Q: The target is an acyl-CoA dehydrogenase from Pseudomonadota, with this sequence: MNTDHDTISMLRDAAQRYTADHYDFLERAQVLGQGPGFSARAWRDYADFGWLALRLPEDEGGIDADAAAIGVLMESAGSRLLLEPLLASAVLGTGLLLRQGSAAQRQAWLPRLADGSVKLAFAHEDDAGAACVWRDGRLTGAKIGVLHGDIADRVIVSARNQEGDTVLCMVAAGDLVCGGYRLVDGRGAARLRFEGSRAELLGEAGRPAQDAIALALDEAAVALCAEAYGVISSLVTITCGYLKIRKQFGKPIGTNQVLQHRMVDMYLLQEETRALASAAQEALVLPLAERERVVSGARAYIGAAVRRAANDAVQMHGGLGITEELDVSHYFRRAMTIDSLFGGRDQHMERFTEHALTAGQPGERQCVPM

The starting minibinder is: MKISDVLDLFGEFNEDSFELIEYLFEVLANVSKDEEELKERYEKVFEVFKEKGPDDLIDKLEEFYKKLI

Predicted starting complex, target first:
């Protein structure tokens, strides 16, 4: 862990205070009603605070921050249901550029990521029957489920070259066909189609991208674990507050021992998620087999935990409570989205199980299906 | 959310409350990063118990914590 405890604490306090002051439920509802579905003001503020530059090297305006620092921002993204492309641009796009980009590409793009003038998305999952192929500077194919692909200024795309190698390329938003939509939690996404789109390879010609992609996807999984912790923390706070206020037969319903036990279980989901998210952050620097095992185990567990906490919160609010507690339903929608992004719980359980079966054979790497 | 905020839901503490606190700390011992964090959590719970619980349950909580660590 490179980022010290005082820096993490200061970042957490700043993010909590900013989002409490400037991202209340009414402001978020207005953002959801706007055309782009994210707050341009909030995005500029994140840039001004240096949050979009955290991961950058110190000589490029950052602090070389590790996953724990990024996790603090993602906790706020979950606890306040942020709509801005932190995961897509600050985690995935920035991470891929840092690892795969040439020196010239980093010099061209990192300053614009840091000041928020460029937003990135990562288009990885091929549409069935339309696998992306890069040939002679052109990209053809289609990608699905591109988080924030509807608002990205440039998209990093995984593709196959003529040799069959996995490469990364960058495509300007004006050079692709975008079918934008909203996820159930209100964040934007897109199906992207490339019809001979001009596409610049990231890095030196012929440089394989598979390891950079695998690490970026694990970084995204770890960020989602922190986001889930933020969601669960808010669900605990909201539900506990509701149980203290709602009365049945003249007493707050929270004095019911069955509901007390369920509330303690929700609190424990919060604390178990915190511990696992922290372990997953630490695992990113471990040898590959250990990294994948710990990250997938945490992601699979936390995906189930965030859905369970959301279901329990809804149930404890009851039918009338749900009508009166609109924010609970939005946390539930975020929980469902987190559980499904970038290889959902079932895919991570499969990877975790496979590593448990093969962990005793050093040097052996299983093939990852395309 | 802090553990003390959750415990504010509890009206008067009784044997069922104590059993639930034992369960809580058995899990927290596994997820706390070190003994100092576990002790900090215990002290917050203990403060709530001193305000709400009968003296014999406070004594039982102290004995439980000694056994836990």
């Amino acid at each position: 862990m490179n980022t010290d405890h005082d820096t993490i604490s200061m970042l957490r306090d700043a993010a909590q205070r900013y989002t409490a002051d400037h991202y209340d439920f009414l402001e978020r509802a207005q953002v959801l009603g706007q055309g782009p579905g994210f707050s341009a003001r909030a995005w500029r503020d994140y840039a001004d605070f240096g949050w979009l530059a955290l991961r950058l090297p110190e000589d490029e305006g950052g602090i070389d921050a590790d996953a724990a620092a990024i996790g603090v921002l993602m906790e706020s993204a979950g606890s306040r249901l942020l709509l801005e492309p932190l995961l897509a641009s600050a985690v995935l796009g920035t991470g891929l550029l840092l690892r795969q980009g040439s020196a010239a590409q980093r010099q061209a793009w990192l300053p614009r990521l840091a000041d928020g003038s460029v937003k990135l998305a990562f288009a990885h999952e091929d549409d069935a029957g339309a696998a992306c192929v890069w040939r002679d500077g052109r990209l053809t194919g289609a990608k699905i489920g591109v988080l924030h692909g509807d608002i990205a200024d440039r998209v990093i795309v995984s593709a196959r070259n003529q040799e069959g190698d996995t490469v990364l390329c960058m495509v300007a938003a004006g050079d692709l066909v975008c079918g934008g939509y909203r996820l159930v939690d209100g964040r934007g996404a897109a199906r992207l189609r490339f019809e001979g789109s001009r596409a610049e390879l990231l890095g030196e010609a012929g440089r394989p991208a598979q390891d950079a992609i695998a690490l970026a996807l694990d970084e995204a999984a770890v960020a989602l674990c922190a986001e889930a912790y933020g969601v669960i923390s808010s669900l605990v706070t909201i539900t506990c507050g509701y149980l203290k206020i709602r009365k049945q037969f003249g007493k707050p319903i929270g004095t019911n021992q069955v509901l007390q036990h369920r509330m303690v279980d929700m609190y424990l989901l919060q604390e178990e998620t915190r511990a696992l998210a922290s372990a997953a952050q630490e695992a990113l620097v471990l040898p590959l087999a250990e990294r994948e095992r710990v990250v997938s185990g945490a992601r699979a567990y936390i995906g189930a935990a965030v859905r369970r906490a959301a279901n329990d919160a809804v149930q404890m609010h009851g039918g009338l409570g749900i009508t009166e507690e609109l924010d609970v339903s939005h946390y539930f929608r975020r929980a469902m989205t987190i559980d499904s992004l970038f290889g959902g719980r079932d895919q991570h359980m499969e990877r975790f199980t496979e590593h448990a079966l093969t962990a005793g054979q050093p040097g052996e790497r299983q093939c990852v299906p395309m | 959310m802090k553990i003390s905020d959750v415990l504010d839901l509890f009206g008067e503490f009784n044997e069922d409350s104590f059993e639930l606190i034992e369960y809580l700390f058995e899990v927290l011992a596994n997820v706390s990063k070190d003994e100092e964090e576990l002790k900090e959590r215990y002290e917050k719970v203990f403060e709530v118990f001193k305000e709400k619980g009968p003296d014999d349950l406070i004594d039982k909580l102290e004995e439980f914590y000694k056994k836990l660590i």

A: All the structures and binding effects discussed here are predicted by computation, not measured.

Q: What does L28A, in the binder's second helix, do?

A: Predicted affinity is lower. In the starting design, Leu28 rests against the target's Leu268 and Glu271. The alanine variant cannot be placed reliably on the target, so its contacts are unknown, but a methyl group is probably too short to fill that space. The starting design remains the parent.

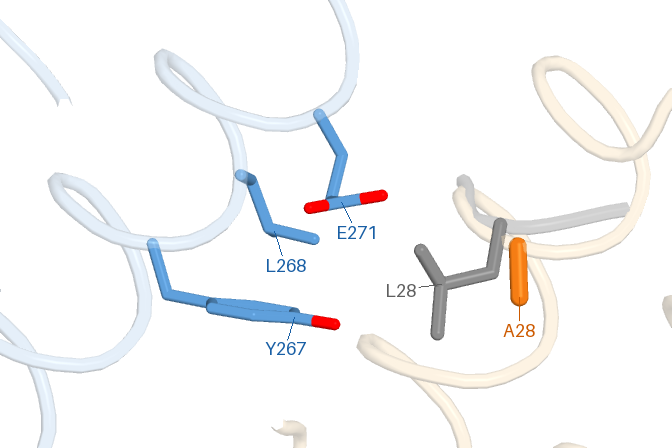
Close-up of L28A near the target's Tyr267, Leu268 and Glu271, with the old side chain in gray, the new one in orange and target residues in blue. Throughout, dashed lines are the polar contacts of just the one model drawn; some don't hold up in repeat predictions, and the text doesn't count them.

Q: And L28N at the same position?

A: It is predicted to bind far more weakly, again with no trustworthy arrangement of the two proteins. Asparagine is close to leucine in size but polar, and an amide would likely make a poor neighbor for the target's nonpolar Leu268. The parent keeps its leucine.

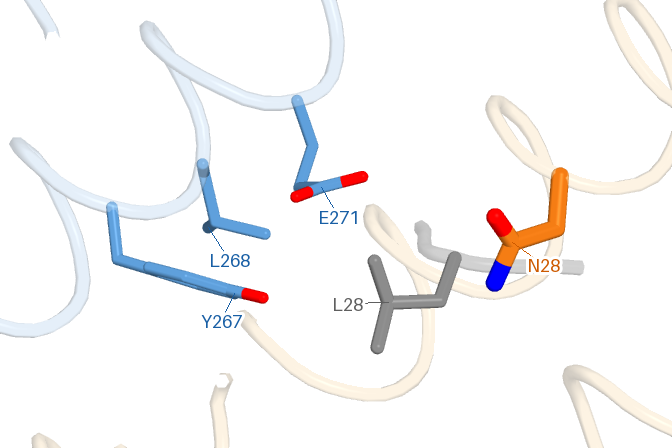
L28N, shown with the target's Tyr267, Leu268 and Glu271.

Q: How does L28M fare?

A: It underperforms in silico and is dropped. The modelled complex is too uncertain to read contacts from. Methionine is hydrophobic but unbranched and flexible, so the three substitutions together suggest that leucine's shape matters here as well as its nonpolar character.

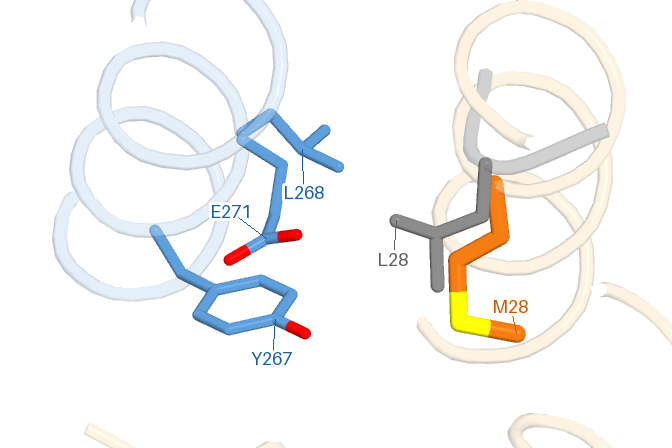
L28M beside the target's Tyr267, Leu268 and Glu271.

Q: What happens with Y23K, also in the second helix?

A: Predicted affinity is much higher, and this becomes the parent. The binder's Tyr23 lies against the target's Val264 and Leu268 and hydrogen-bonds to Asp265. Lysine gives up that packing and forms a salt bridge with Asp265, while the binder's Asp16 gains a hydrogen bond to the target's His261. Pairing the aspartate with a positive charge appears to be worth more than the aromatic ring's contacts.

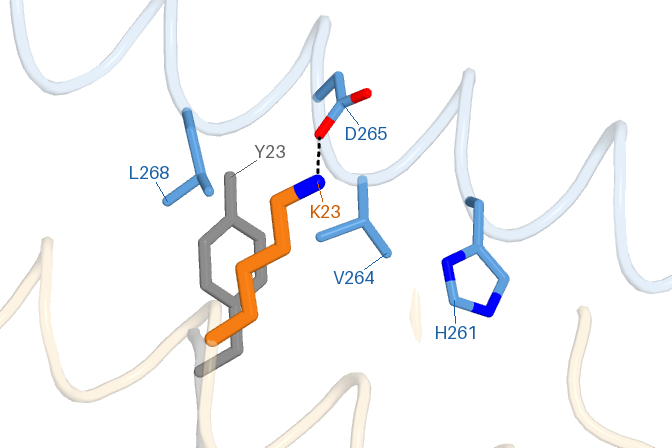
Y23K with the target's His261, Val264, Asp265 and Leu268.

Q: The next step combines K2E in the opening loop with E19K in the second helix. What is the result?

A: The pair is predicted to strengthen binding, and both are carried forward. The contacts do not explain why. Binder residue 2 only grazes the target's Tyr267 as either lysine or glutamate, and residue 19 has no lasting contact in either form. Longer-range electrostatics could contribute, but neither substitution can be credited alone.

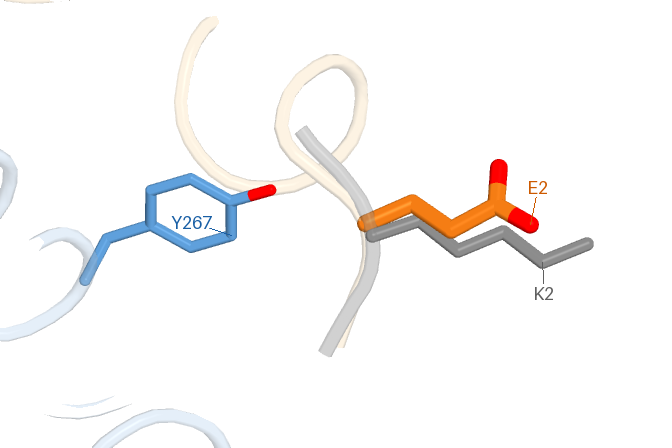
K2E near the target's Tyr267.

Q: What about M1N at the binder's N-terminus, with R41P in its third helix?

A: This variant is a poorer predicted binder, so the parent stands. Met1 nestles against the target's Val236, Thr237 and Cys240, with a backbone hydrogen bond to Gln270. Asparagine still touches Val236 and makes hydrogen bonds to Ser233, Thr237 and Gln270, but leaves Cys240. Arg41 has a salt bridge to the target's Glu271, though it also sits near the like charge of Arg274; proline makes no stable contact.

Elsewhere, the binder's Val6 gains contact with the target's Val264, but its Val31 loses Glu271 and its Glu37 loses a salt bridge to Arg274. Reduced nonpolar packing, lost charge pairs or a helix disturbed by proline could each be responsible.

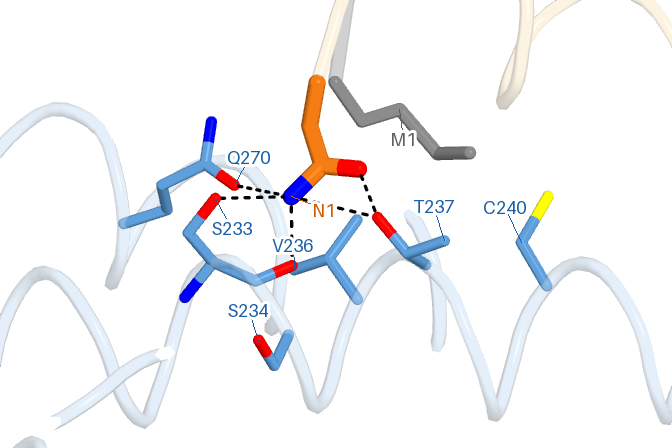
M1N among the target's Ser233, Val236, Thr237, Cys240 and Gln270.

Q: How does D16E, in the second helix, compare with the parent?

A: It is predicted to bind more weakly and is not kept. The binder's Asp16 sits against the target's Gln257 and hydrogen-bonds to His261. Glutamate only brushes Gln257 and loses that bond, although the binder's Phe10 picks up contact with the target's Val264. The charge is the same, so the extra methylene probably puts the carboxylate out of position.

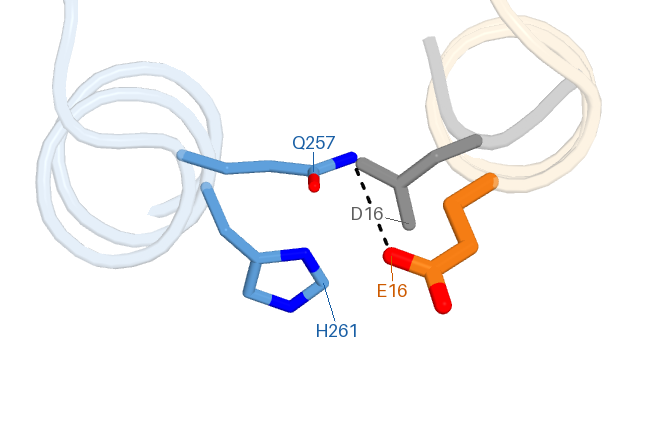
D16E next to the target's Gln257 and His261.

Q: And E2D, back in the opening loop?

A: Predicted affinity is essentially unchanged, and the parent retains Glu2. Either acid makes only glancing contact with the target's Tyr267, so there seems to be no close fit for a change in length to disturb.

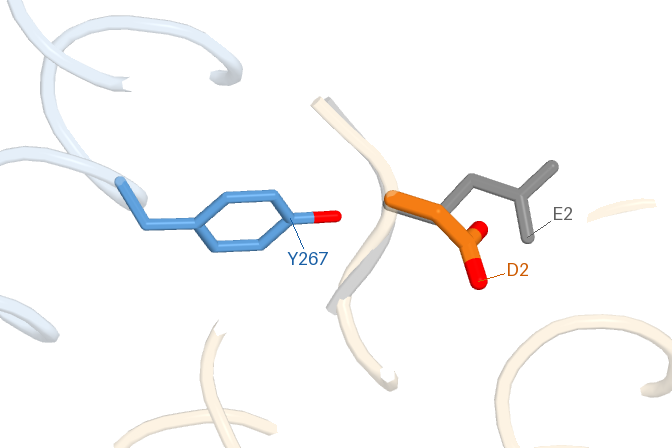
E2D near the target's Tyr267.

Q: What does V31W do in the second helix?

A: It underperforms the parent in silico and is set aside. The binder's Val31 fits against the target's Glu271, Glu272 and Ala275. Tryptophan keeps the latter two and reaches Leu276 but loses Glu271, while the binder's Leu28 gains contact with the target's Leu268. Despite the added contacts, the large ring may suit this spot less well than a compact side chain.

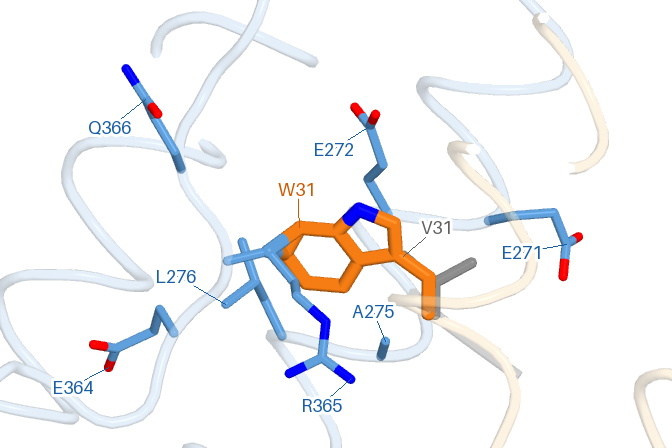
V31W with the target's Glu271, Glu272, Ala275 and Leu276.

Q: What comes of K23L?

A: Predicted affinity is lower, so Lys23 stays. Leucine cannot form the salt bridge to the target's Asp265 and finds no consistent contact in its place. The binder's Asp16 also lets go of the target's Gln257 and His261, though its Phe10 gains Val264. With lysine ahead of both tyrosine and leucine, position 23 appears to favor a positive charge over hydrophobic bulk.

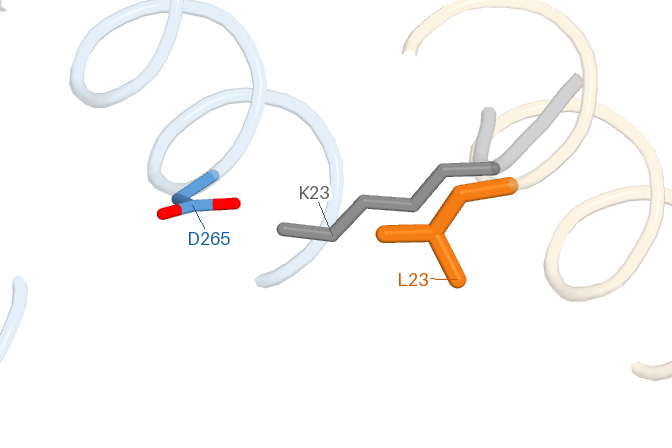
K23L opposite the target's Asp265.

Q: What about D16H together with L24G, both in the second helix?

A: Together they are predicted to weaken binding, and neither is adopted. His16 stays against the target's Gln257 and hydrogen-bonds to its backbone and to Gln260, but lacks aspartate's bond to His261. Leu24 lies against the target's Tyr267 and Leu268, whereas glycine scarcely reaches Leu268.

Other contacts shift too. The binder's Met1, Asp5 and Leu9 lose backbone hydrogen bonds to the target's Gln270, Lys244 and Gln260, respectively. Its Ile3 gains one to Tyr267, its Leu20 meets Gln260, and its Lys23 bonds to His261. Glycine tends to destabilize helices, but this step cannot separate that from the loss of Asp16.

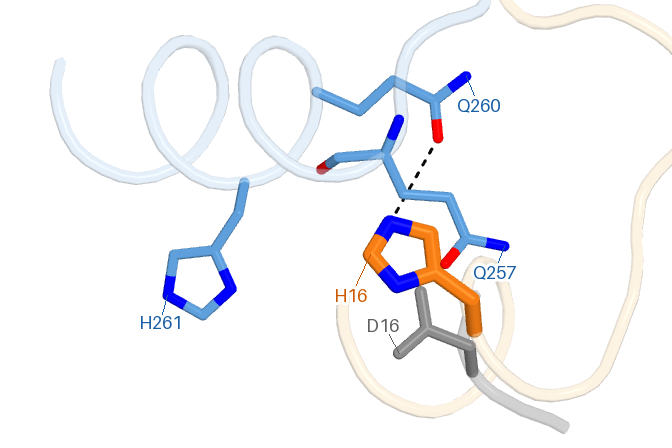
D16H with the target's Gln257, Gln260 and His261.

Q: And L24A on its own?

A: It is predicted to bind more tightly and becomes the parent. Alanine gives up leucine's contact with the target's Tyr267 but still packs against Leu268. The binder's Ile3 gains a backbone hydrogen bond to Tyr267, and its Asp16 and Leu28 gain packing against His261 and Leu268, respectively. A smaller side chain may let its neighbors settle closer while, unlike glycine, supporting the helix.

Met1, Asp5 and Leu9 lose the same backbone bonds as in the previous step, which suggests those bonds are dispensable.

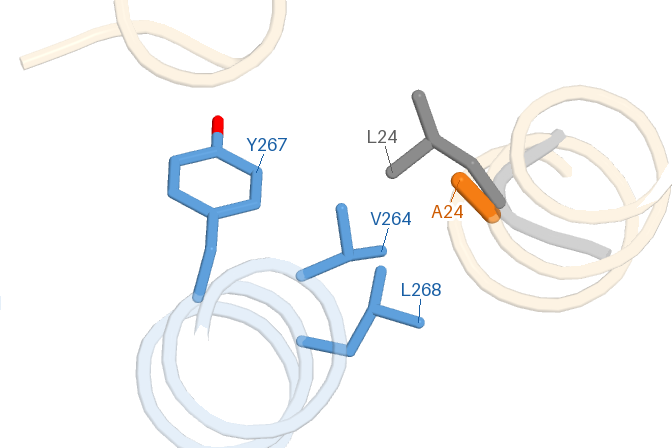
L24A beside the target's Val264, Tyr267 and Leu268.

Q: What is the effect of N14L, in the loop before the second helix?

A: It is a much poorer predicted binder and is discarded. The binder's Asn14 only skims the target's Gln257, and leucine has no persistent contact. However, the nearby Asp16 loses its hold on both Gln257 and His261, while the binder's Val31 gains a backbone hydrogen bond to the target's Arg274. Asparagine readily adopts turn conformations, so it may shape the loop that positions Asp16.

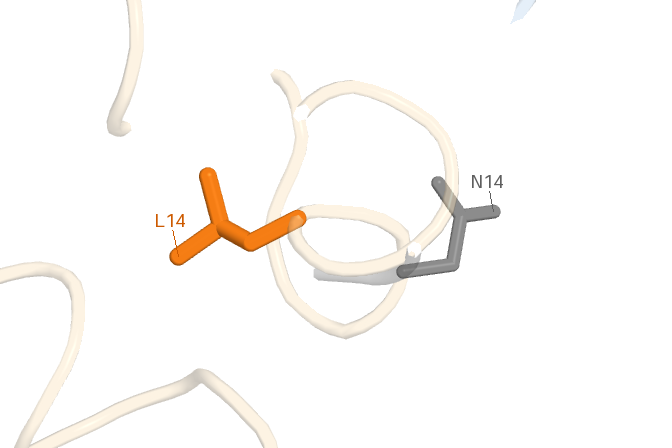
N14L, with the old binder overlaid on the new pose and no target residue close enough to be drawn.

Q: How do E2Q in the opening loop and E37V in the third helix fare together?

A: Predicted affinity falls, and the parent is unchanged. Gln2 grazes the target's Tyr267 just as glutamate does. Val37 loses Glu37's salt bridge to the target's Arg274 and makes no steady contact. The binder's Leu28 and Val31 also lose packing against the target's Leu268 and Glu271, respectively. The missing salt bridge is a plausible cause, but both substitutions remove a negative charge and neither is tested alone.

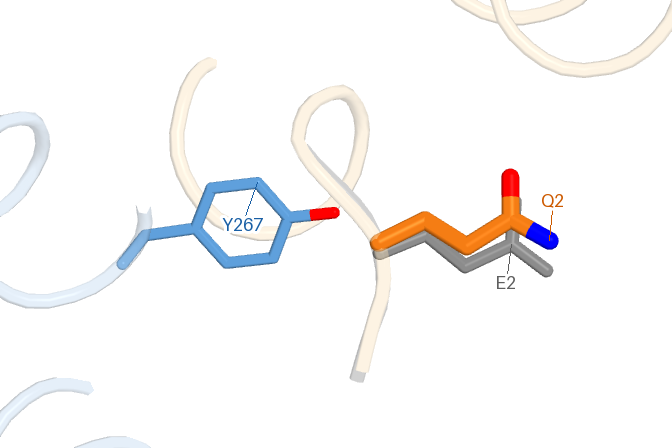
E2Q near the target's Tyr267.

Q: Which design is best overall?

A: The one carrying K2E, E19K, Y23K and L24A. It is predicted to bind far more tightly than the starting design, and its interface is modelled with confidence. Its sequence is: MEISDVLDLFGEFNEDSFKLIEKAFEVLANVSKDEEELKERYEKVFEVFKEKGPDDLIDKLEEFYKKLI

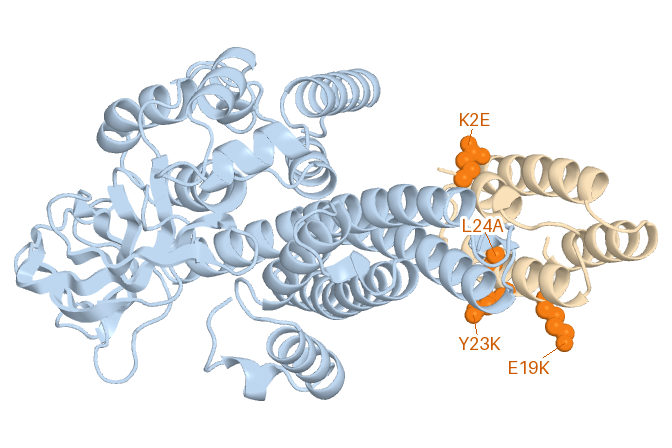
The whole final complex, with the target in pale blue, the binder in pale orange and side chains that differ from the start as orange spheres.

Q: What does this target want from a binder?

A: The predictions favor nonpolar packing along the target's helices, supported by well-placed charges. The binder's Met1, Ile3, Val6 and Leu9 cover a patch that includes the target's Val236, Cys240, Leu243, Met263 and Tyr267. Its Phe10 meets Gln260, its Leu20 meets Val264, and its Val27 meets Leu268, though none of these positions is tested alone. Around the target's Leu268 and Ala275, size and shape appear to matter: the preferred binder residues are alanine at 24, leucine at 28 and a compact valine at 31.

Among polar residues, the predictions favor Lys23 opposite the target's Asp265, the short Asp16 against its His261, and Asn14 in the preceding loop. The binder's Glu37 and Arg41, paired with the target's Arg274 and Glu271, look worth keeping, although that evidence comes from combined substitutions. Position 2 accepts either acid.

The changes to avoid, by these predictions, are leucine at 14 or 23, a longer acid at 16, a bulky ring at 31, and alanine, methionine or especially asparagine at 28.